The target is a bacterial GIY-YIG domain-containing protein.

Target sequence: MARKRRNDRNHVIYKLTAPTGEEYVGITFARGRAFKRSARIRFDAHCRNAFDYGHKTLLAMALRDHGREGFTREVLEIVRGKQNAHDREREIIALLQPALNMEGMGRKVNSK

Starting binder sequence: SEEARKKFQKAVEEDEEFYEKMEAELKRVAAEKGDFEAFKRIMEEMDAIEFEPEDDEAYEEFRKKFRALIEKLKQ

Folding the sequences together gives this model.
Amino acid sequence: MARKRRNDRNHVIYKLTAPTGEEYVGITFARGRAFKRSARIRFDAHCRNAFDYGHKTLLAMALRDHGREGFTREVLEIVRGKQNAHDREREIIALLQPALNMEGMGRKVNSK
Amino acid sequence: SEEARKKFQKAVEEDEEFYEKMEAELKRVAAEKGDFEAFKRIMEEMDAIEFEPEDDEAYEEFRKKFRALIEKLKQ
Repeated sequence: MARKRRNDRNHVIYKLTAPTGEEYVGITFARGRAFKRSARIRFDAHCRNAFDYGHKTLLAMALRDHGREGFTREVLEIVRGKQNAHDREREIIALLQPALNMEGMGRKVNSK
Repeated sequence: SEEARKKFQKAVEEDEEFYEKMEAELKRVAAEKGDFEAFKRIMEEMDAIEFEPEDDEAYEEFRKKFRALIEKLKQ
């Protein structure tokens, strides 16, 4: 029986680590098997948001505080399908409790 | 598992080494030809190719294409 293909793209779930040990978990599209390159391209966008556009996210502030060279990047997982990848990202965030993803530290009771 | 995770990271690093080698070679050839557009165009073409990571045949075709485009530029 032929295997049913997913129509969604593969995603890279990656982790950034600041010199303080604070972590950030993110997700981006994978291109073939260039998983580290995919994560680096996304990290470059985070850097532009921090340095060129002055974003106020926890990650952007950490980038401005420590510089891009202070961060490490790791590929955590490759997940096929957009919904699967987002679900998996949420699981990893729940497990790791990465400080730089916890914007506001407020409640998430407001439905999104 | 710990062993599976180490094998995954090793594979990720090996694939990155291939990409870095190809990108460096392409950059060098493009510079020798004075053709920055060739570098950008070929990298964009390769970045647009999608295939399943587990598909070894597709990956070999991808690698062959990358090398072939660089060779064609060398002329």

All structures here are modeled, and every binding effect drawn from them is a prediction, not a measurement.

## Step 1: E16->Q

The mutation E16->Q, in the binder's first helix, greatly underperforms the starting design in silico. E16 rests against target K36, whereas the glutamine variant has no reliable binding pose. The two side chains are similar in shape, so negative charge may matter beside this basic patch.

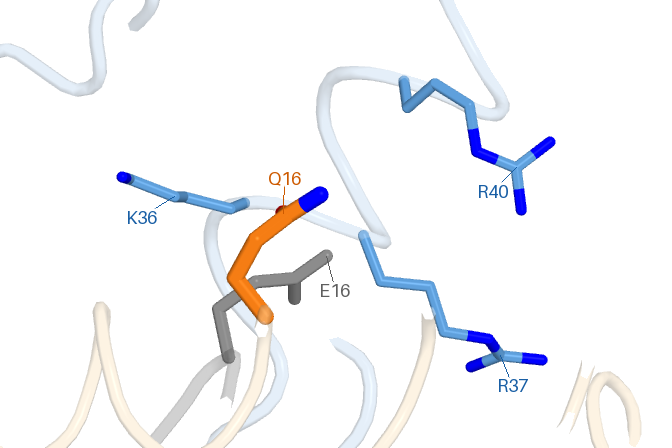
E16->Q near target K36, R37 and R40, with the old side chain gray, the new one orange and target residues blue. Only one of the repeated predictions is pictured each time, with dashes for its possible hydrogen bonds; a bond that most other predictions lack is treated as absent in the text.

## Step 2: Y59->V

For Y59->V, in the third helix, the predicted effect is strongly positive. Both residues touch target R33, but with valine the binder shifts. Its F8 gains target L76 and E77, and its Y19 gains R33, while its F51 loses G32 and its P53 loses N10 and F35. The compact side chain may let the first helix settle more closely. This variant becomes the incumbent, the design to beat.

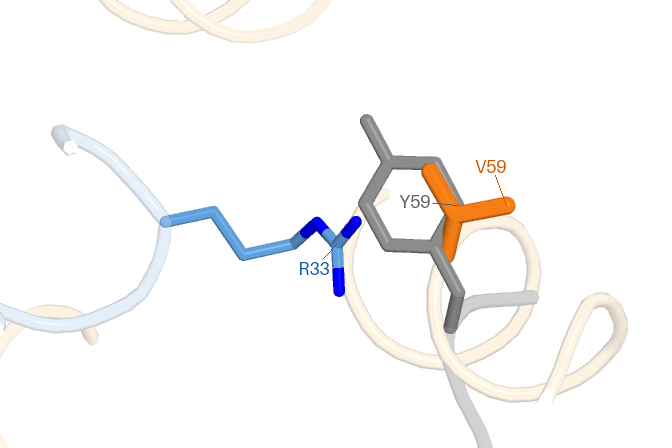
Y59->V beside target R33, with the old binder overlaid on the new pose.

## Step 3: I49->L, E50->K, E52->W

Together, the loop mutations I49->L, E50->K and E52->W outperform the incumbent in silico. Binder position 49 still only grazes target N10 and G32. E50 had a salt bridge to target R9 and a hydrogen bond to the N10 backbone; K50 lies against target D8 instead. W52 replaces a salt bridge to target R80 with packing, which suits a broad ring beside arginine. No single mutation can take the credit, and all three are carried forward.

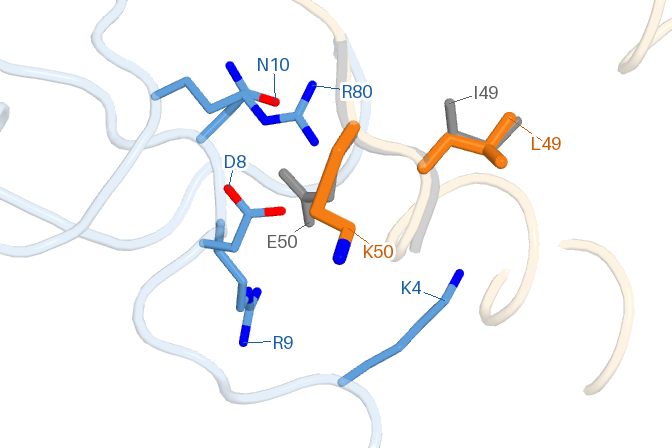
E50->K and I49->L among target K4, D8, R9, N10 and R80.

## Step 4: E16->Q, W52->E, V59->Y

Combining E16->Q with the reversions W52->E and V59->Y is far inferior by the score. The binder docks differently: Q16 touches target A34 and K36 and hydrogen-bonds to the backbone of F35 and K36, E52 leaves R80 for a hydrogen bond to N10, and Y59 stays on R33. New hydrogen bonds do not guarantee a better design.

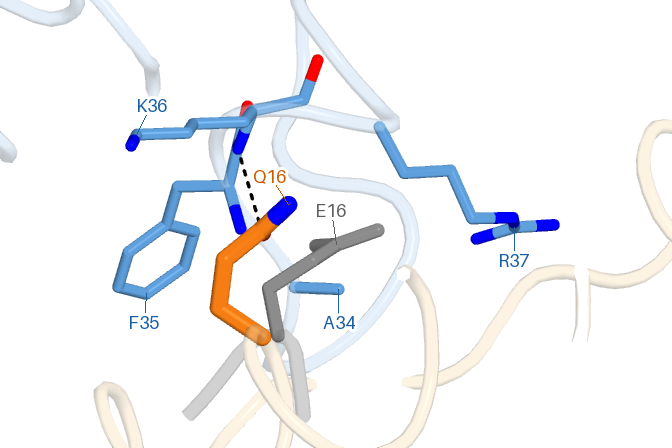
E16->Q with target A34, F35, K36 and R37.

## Step 5: Y19->F

With Y19->F in the first helix, the design is expected to be a much weaker binder. Y19 covers target R33, A34 and R37, but F19 holds no lasting contact. The pose moves, and binder Q9, V12 and E16 each lose an interaction. The hydroxyl may help the ring sit among the arginines, though no specific hydrogen bond accounts for this.

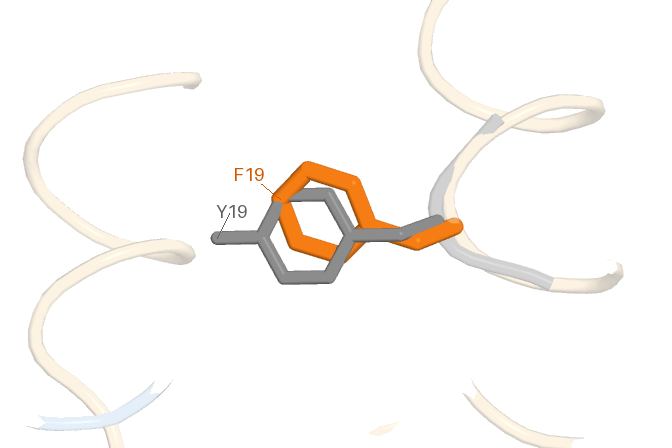
Y19->F, with the old binder overlaid on the new pose and no target residue near enough to draw.

## Step 6: F51->K

The loop mutation F51->K has a strongly negative predicted effect. F51 nestles among target N10, R33, F35 and I78, and its backbone hydrogen-bonds to N10. With lysine, no dependable pose emerges, plausibly because a flexible cation is a poor match for a partly hydrophobic site flanked by arginines.

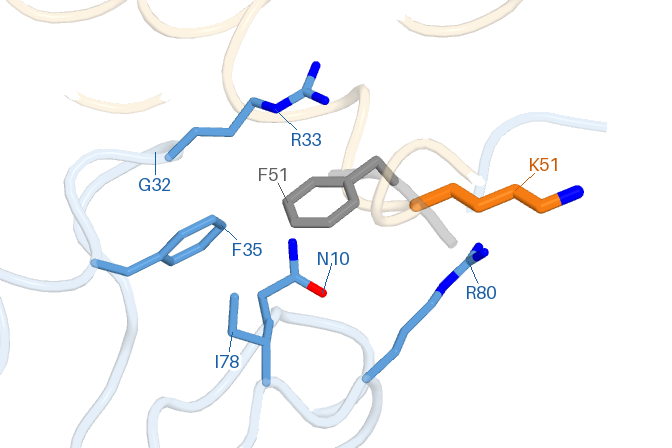
F51->K amid target N10, G32, R33, F35, I78 and R80.

## Step 7: V59->Y

On its own, the third-helix reversion V59->Y underperforms by a wide margin in silico. Tyrosine still touches target R33, but binder Y19 loses that residue, Q9 loses its hydrogen bond to target E74, and K50 comes close to the like-charged target R9. As in step 2, bulk here seems to act by disturbing contacts elsewhere.

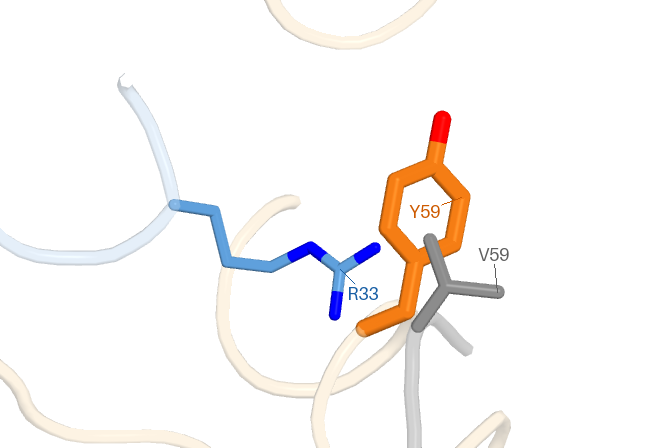
V59->Y next to target R33.

## Step 8: R5->K, V12->Y, F51->H

The trio R5->K, V12->Y and F51->H is expected to bind far more weakly, and the model cannot place it with confidence. In the incumbent's first helix, R5 forms a salt bridge with target E74, and V12 fits against K36 and V75. Tyrosine may crowd that spot, and histidine is more polar than the loop's phenylalanine, but their effects cannot be separated.

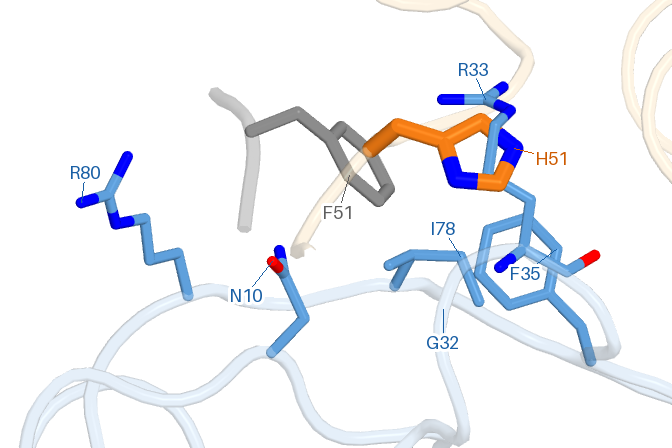
F51->H near target N10, G32, R33, F35, I78 and R80, with the variant overlaid on the incumbent's pose.

## Step 9: E16->L

By the score, E16->L is greatly inferior. Leucine contacts target F35 in place of K36, and the first helix slides: binder R5 loses its salt bridge to E74, and F8 trades V75 and L76 for R80. Again, removing the charge appears to unsettle the helix.

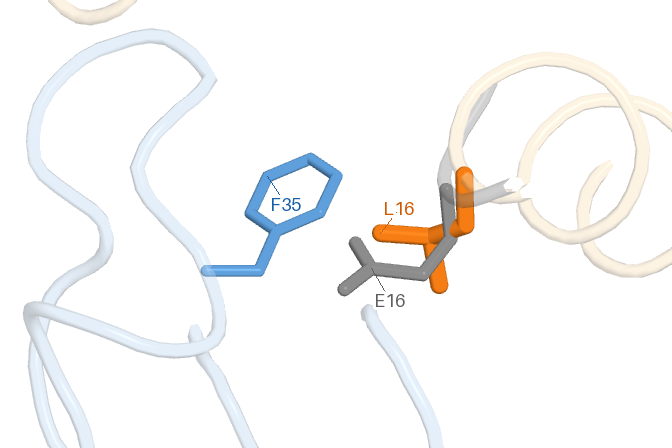
E16->L beside target F35, with the old binder overlaid on the new pose.

## Step 10: F8->M, E13->Q, D47->L

Making F8->M, E13->Q and D47->L together gives a large negative predicted effect, with no trustworthy pose. In the incumbent, F8 spans the target strand from V75 to I78, and E13 pairs with K36. D47, in the second helix, touches target R31 and shares a backbone hydrogen bond with G32. Losing the ring or either acid could be responsible.

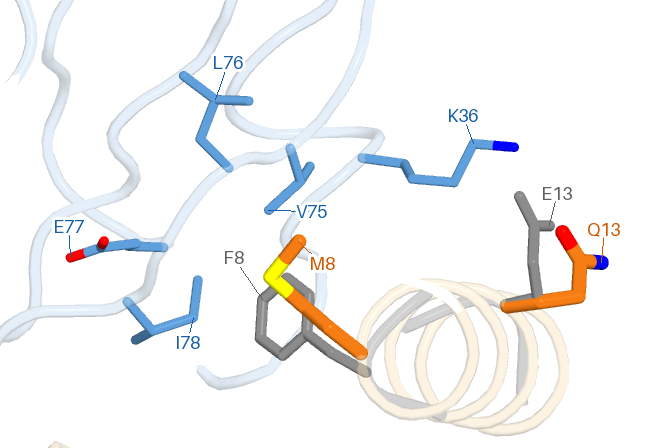
F8->M and E13->Q near target K36, V75, L76, E77 and I78, with the variant overlaid on the incumbent's pose.

## Step 11: Q9->L

In silico, the first-helix mutation Q9->L severely underperforms. Glutamine hydrogen-bonds to target E74 and the V75 backbone, whereas leucine, with no polar side-chain groups, merely brushes V75. Binder E23 also loses its salt bridge to target R37, and F51 loses I78. This strand seems to need a hydrogen-bonding partner.

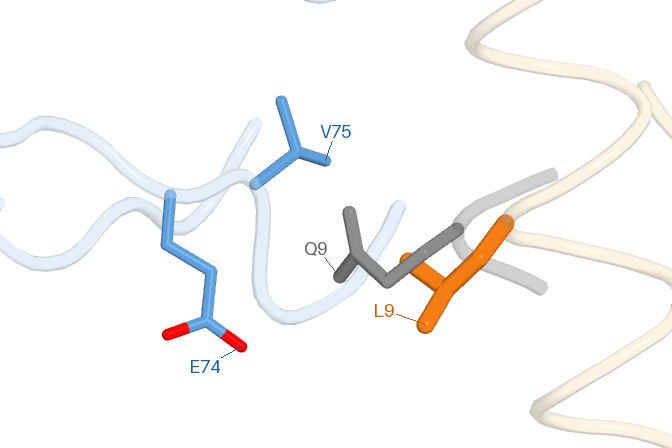
Q9->L with target E74 and V75.

## Step 12: R5->K, E13->K, W52->D

The set R5->K, E13->K and W52->D is roughly level by the score, so the incumbent stays. The lysines give up the salt bridges to target E74 and K36 and find no stable partners. D52 leaves R80, forming a salt bridge with target K4 and a backbone hydrogen bond with A2. Because the binder docks differently, the tie says little about these mutations in the incumbent's pose.

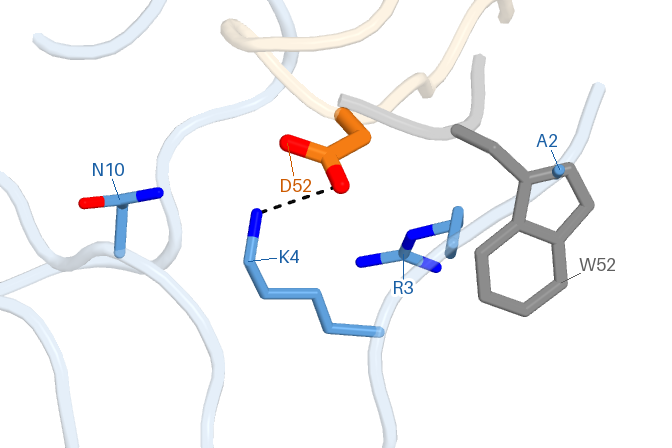
W52->D near target A2, R3, K4 and N10, with the old binder overlaid on the new pose.

## Step 13: E16->M, Y19->S, V59->M

With E16->M, Y19->S and V59->M, the design is expected to be a weaker binder. M16 reaches target F35 and V75 as well as K36, but little S19 keeps none of tyrosine's contacts, and M59 only skims R33. The first helix shifts much as in step 9, and binder R5 leaves target E74 for the neighborhood of R88, a like charge.

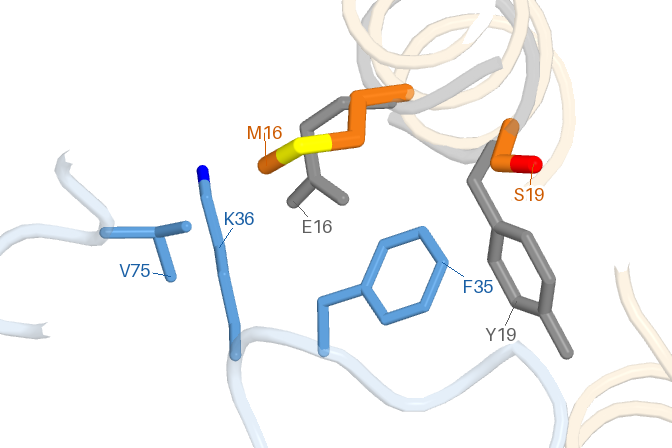
E16->M and Y19->S near target F35, K36 and V75, with the old binder overlaid on the new pose.

## Step 14: F8->W, L49->V, F51->Y

The predicted effect of F8->W, L49->V and F51->Y is sharply negative, and the pose becomes uncertain. Binder L49 hardly meets the target, while each phenylalanine contacts several target residues. The enlarged rings are therefore the likelier cause, though this step cannot establish that.

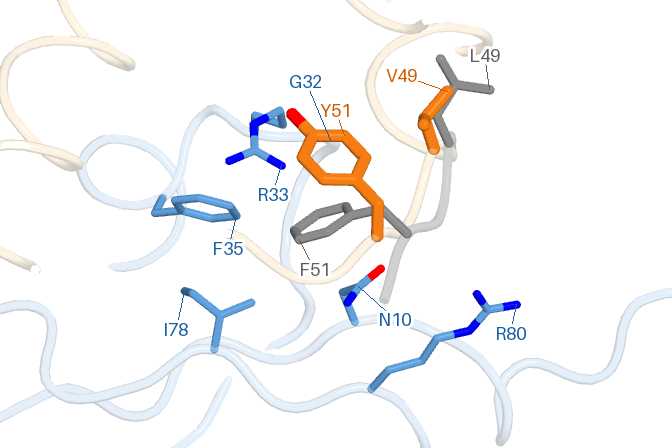
F51->Y and L49->V near target N10, G32, R33, F35, I78 and R80, with the variant overlaid on the incumbent's pose.

## Step 15: F51->Y

Alone, F51->Y is far inferior by the score and also yields no reliable pose. One added hydroxyl is enough, suggesting that the site beside target F35 and I78 tolerates little extra size or polarity.

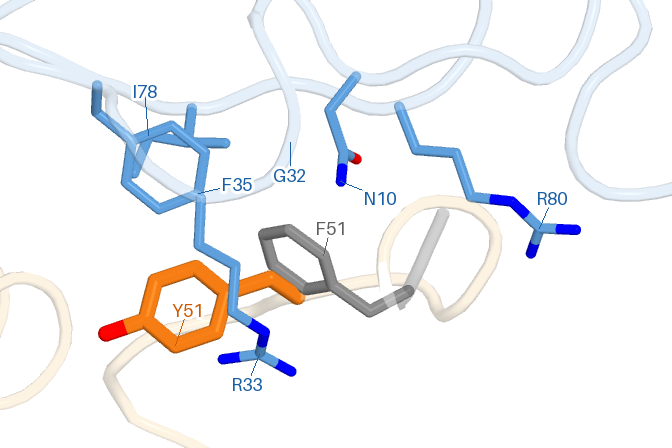
F51->Y amid target N10, G32, R33, F35, I78 and R80.

## Step 16: Q9->M, Y19->V, D47->T

The combination Q9->M, Y19->V and D47->T underperforms heavily in silico, without a convincing pose. It removes the amide that bonds to target E74 and V75, the ring covering R33, A34 and R37, and the acid beside R31. Any of these losses could contribute.

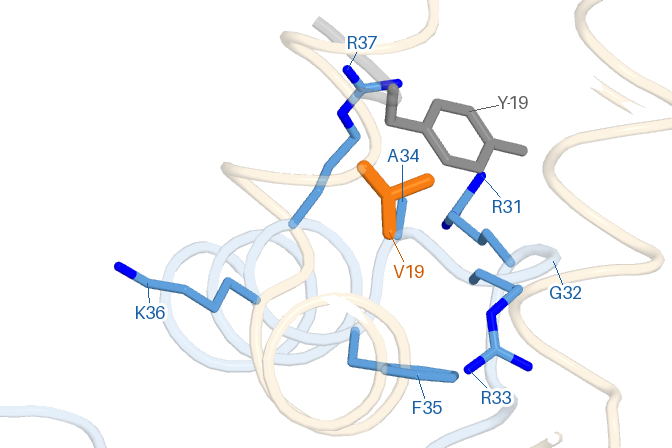
Y19->V near target R31 through R37, with the variant overlaid on the incumbent's pose.

## Step 17: F51->D

F51->D is expected to make a much weaker binder. Aspartate keeps no persistent target contact, binder W52 loses target R80, and E23 loses its salt bridge to R37. With both charges disfavored here, the nonpolar ring is probably what counts.

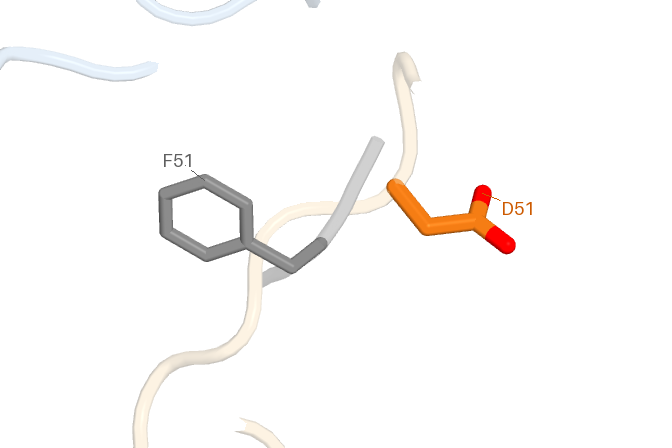
F51->D, with the old binder overlaid on the new pose and no target residue near enough to draw.

## What the target wants

The best design is the incumbent from step 3, carrying I49->L, E50->K, E52->W and Y59->V. It is far superior to the start by the score, and its interface is confidently modeled.

Final binder sequence: SEEARKKFQKAVEEDEEFYEKMEAELKRVAAEKGDFEAFKRIMEEMDALKFWPEDDEAVEEFRKKFRALIEKLKQ

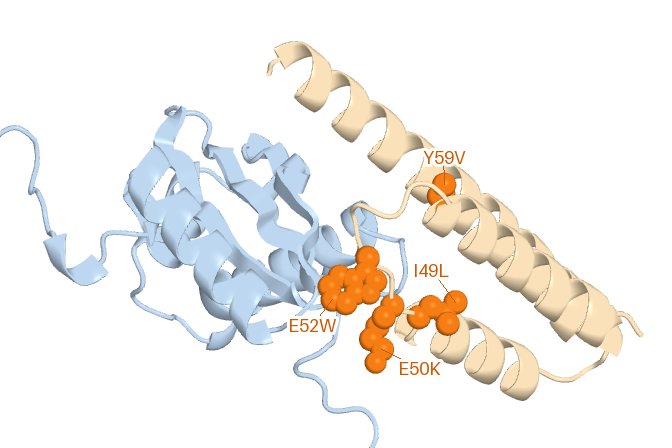
The final complex, with the target pale blue, the binder pale orange and side chains that differ from the start as orange spheres.

The predictions favor a first helix that bridges two target surfaces. Along the E74 to I78 strand, binder Q9 supplies hydrogen bonds, R5 a salt bridge, and F8 and V12 nonpolar packing. Facing the basic R33 to R37 stretch are Y19 and the acids E13, D15, E16 and E23. Single mutations support glutamine at 9, glutamate at 16 and tyrosine at 19; the other roles rest on modeled contacts or combined mutations.

Elsewhere in the binder, the predictions favor phenylalanine at 51, against target N10, R33, F35 and I78, and compact valine at 59, beside R33. L49, K50 and W52 are supported only as a group. They disfavor charge or added polarity at 51, tyrosine at 59, neutral replacements at 16, leucine at 9 and removal of the hydroxyl at 19.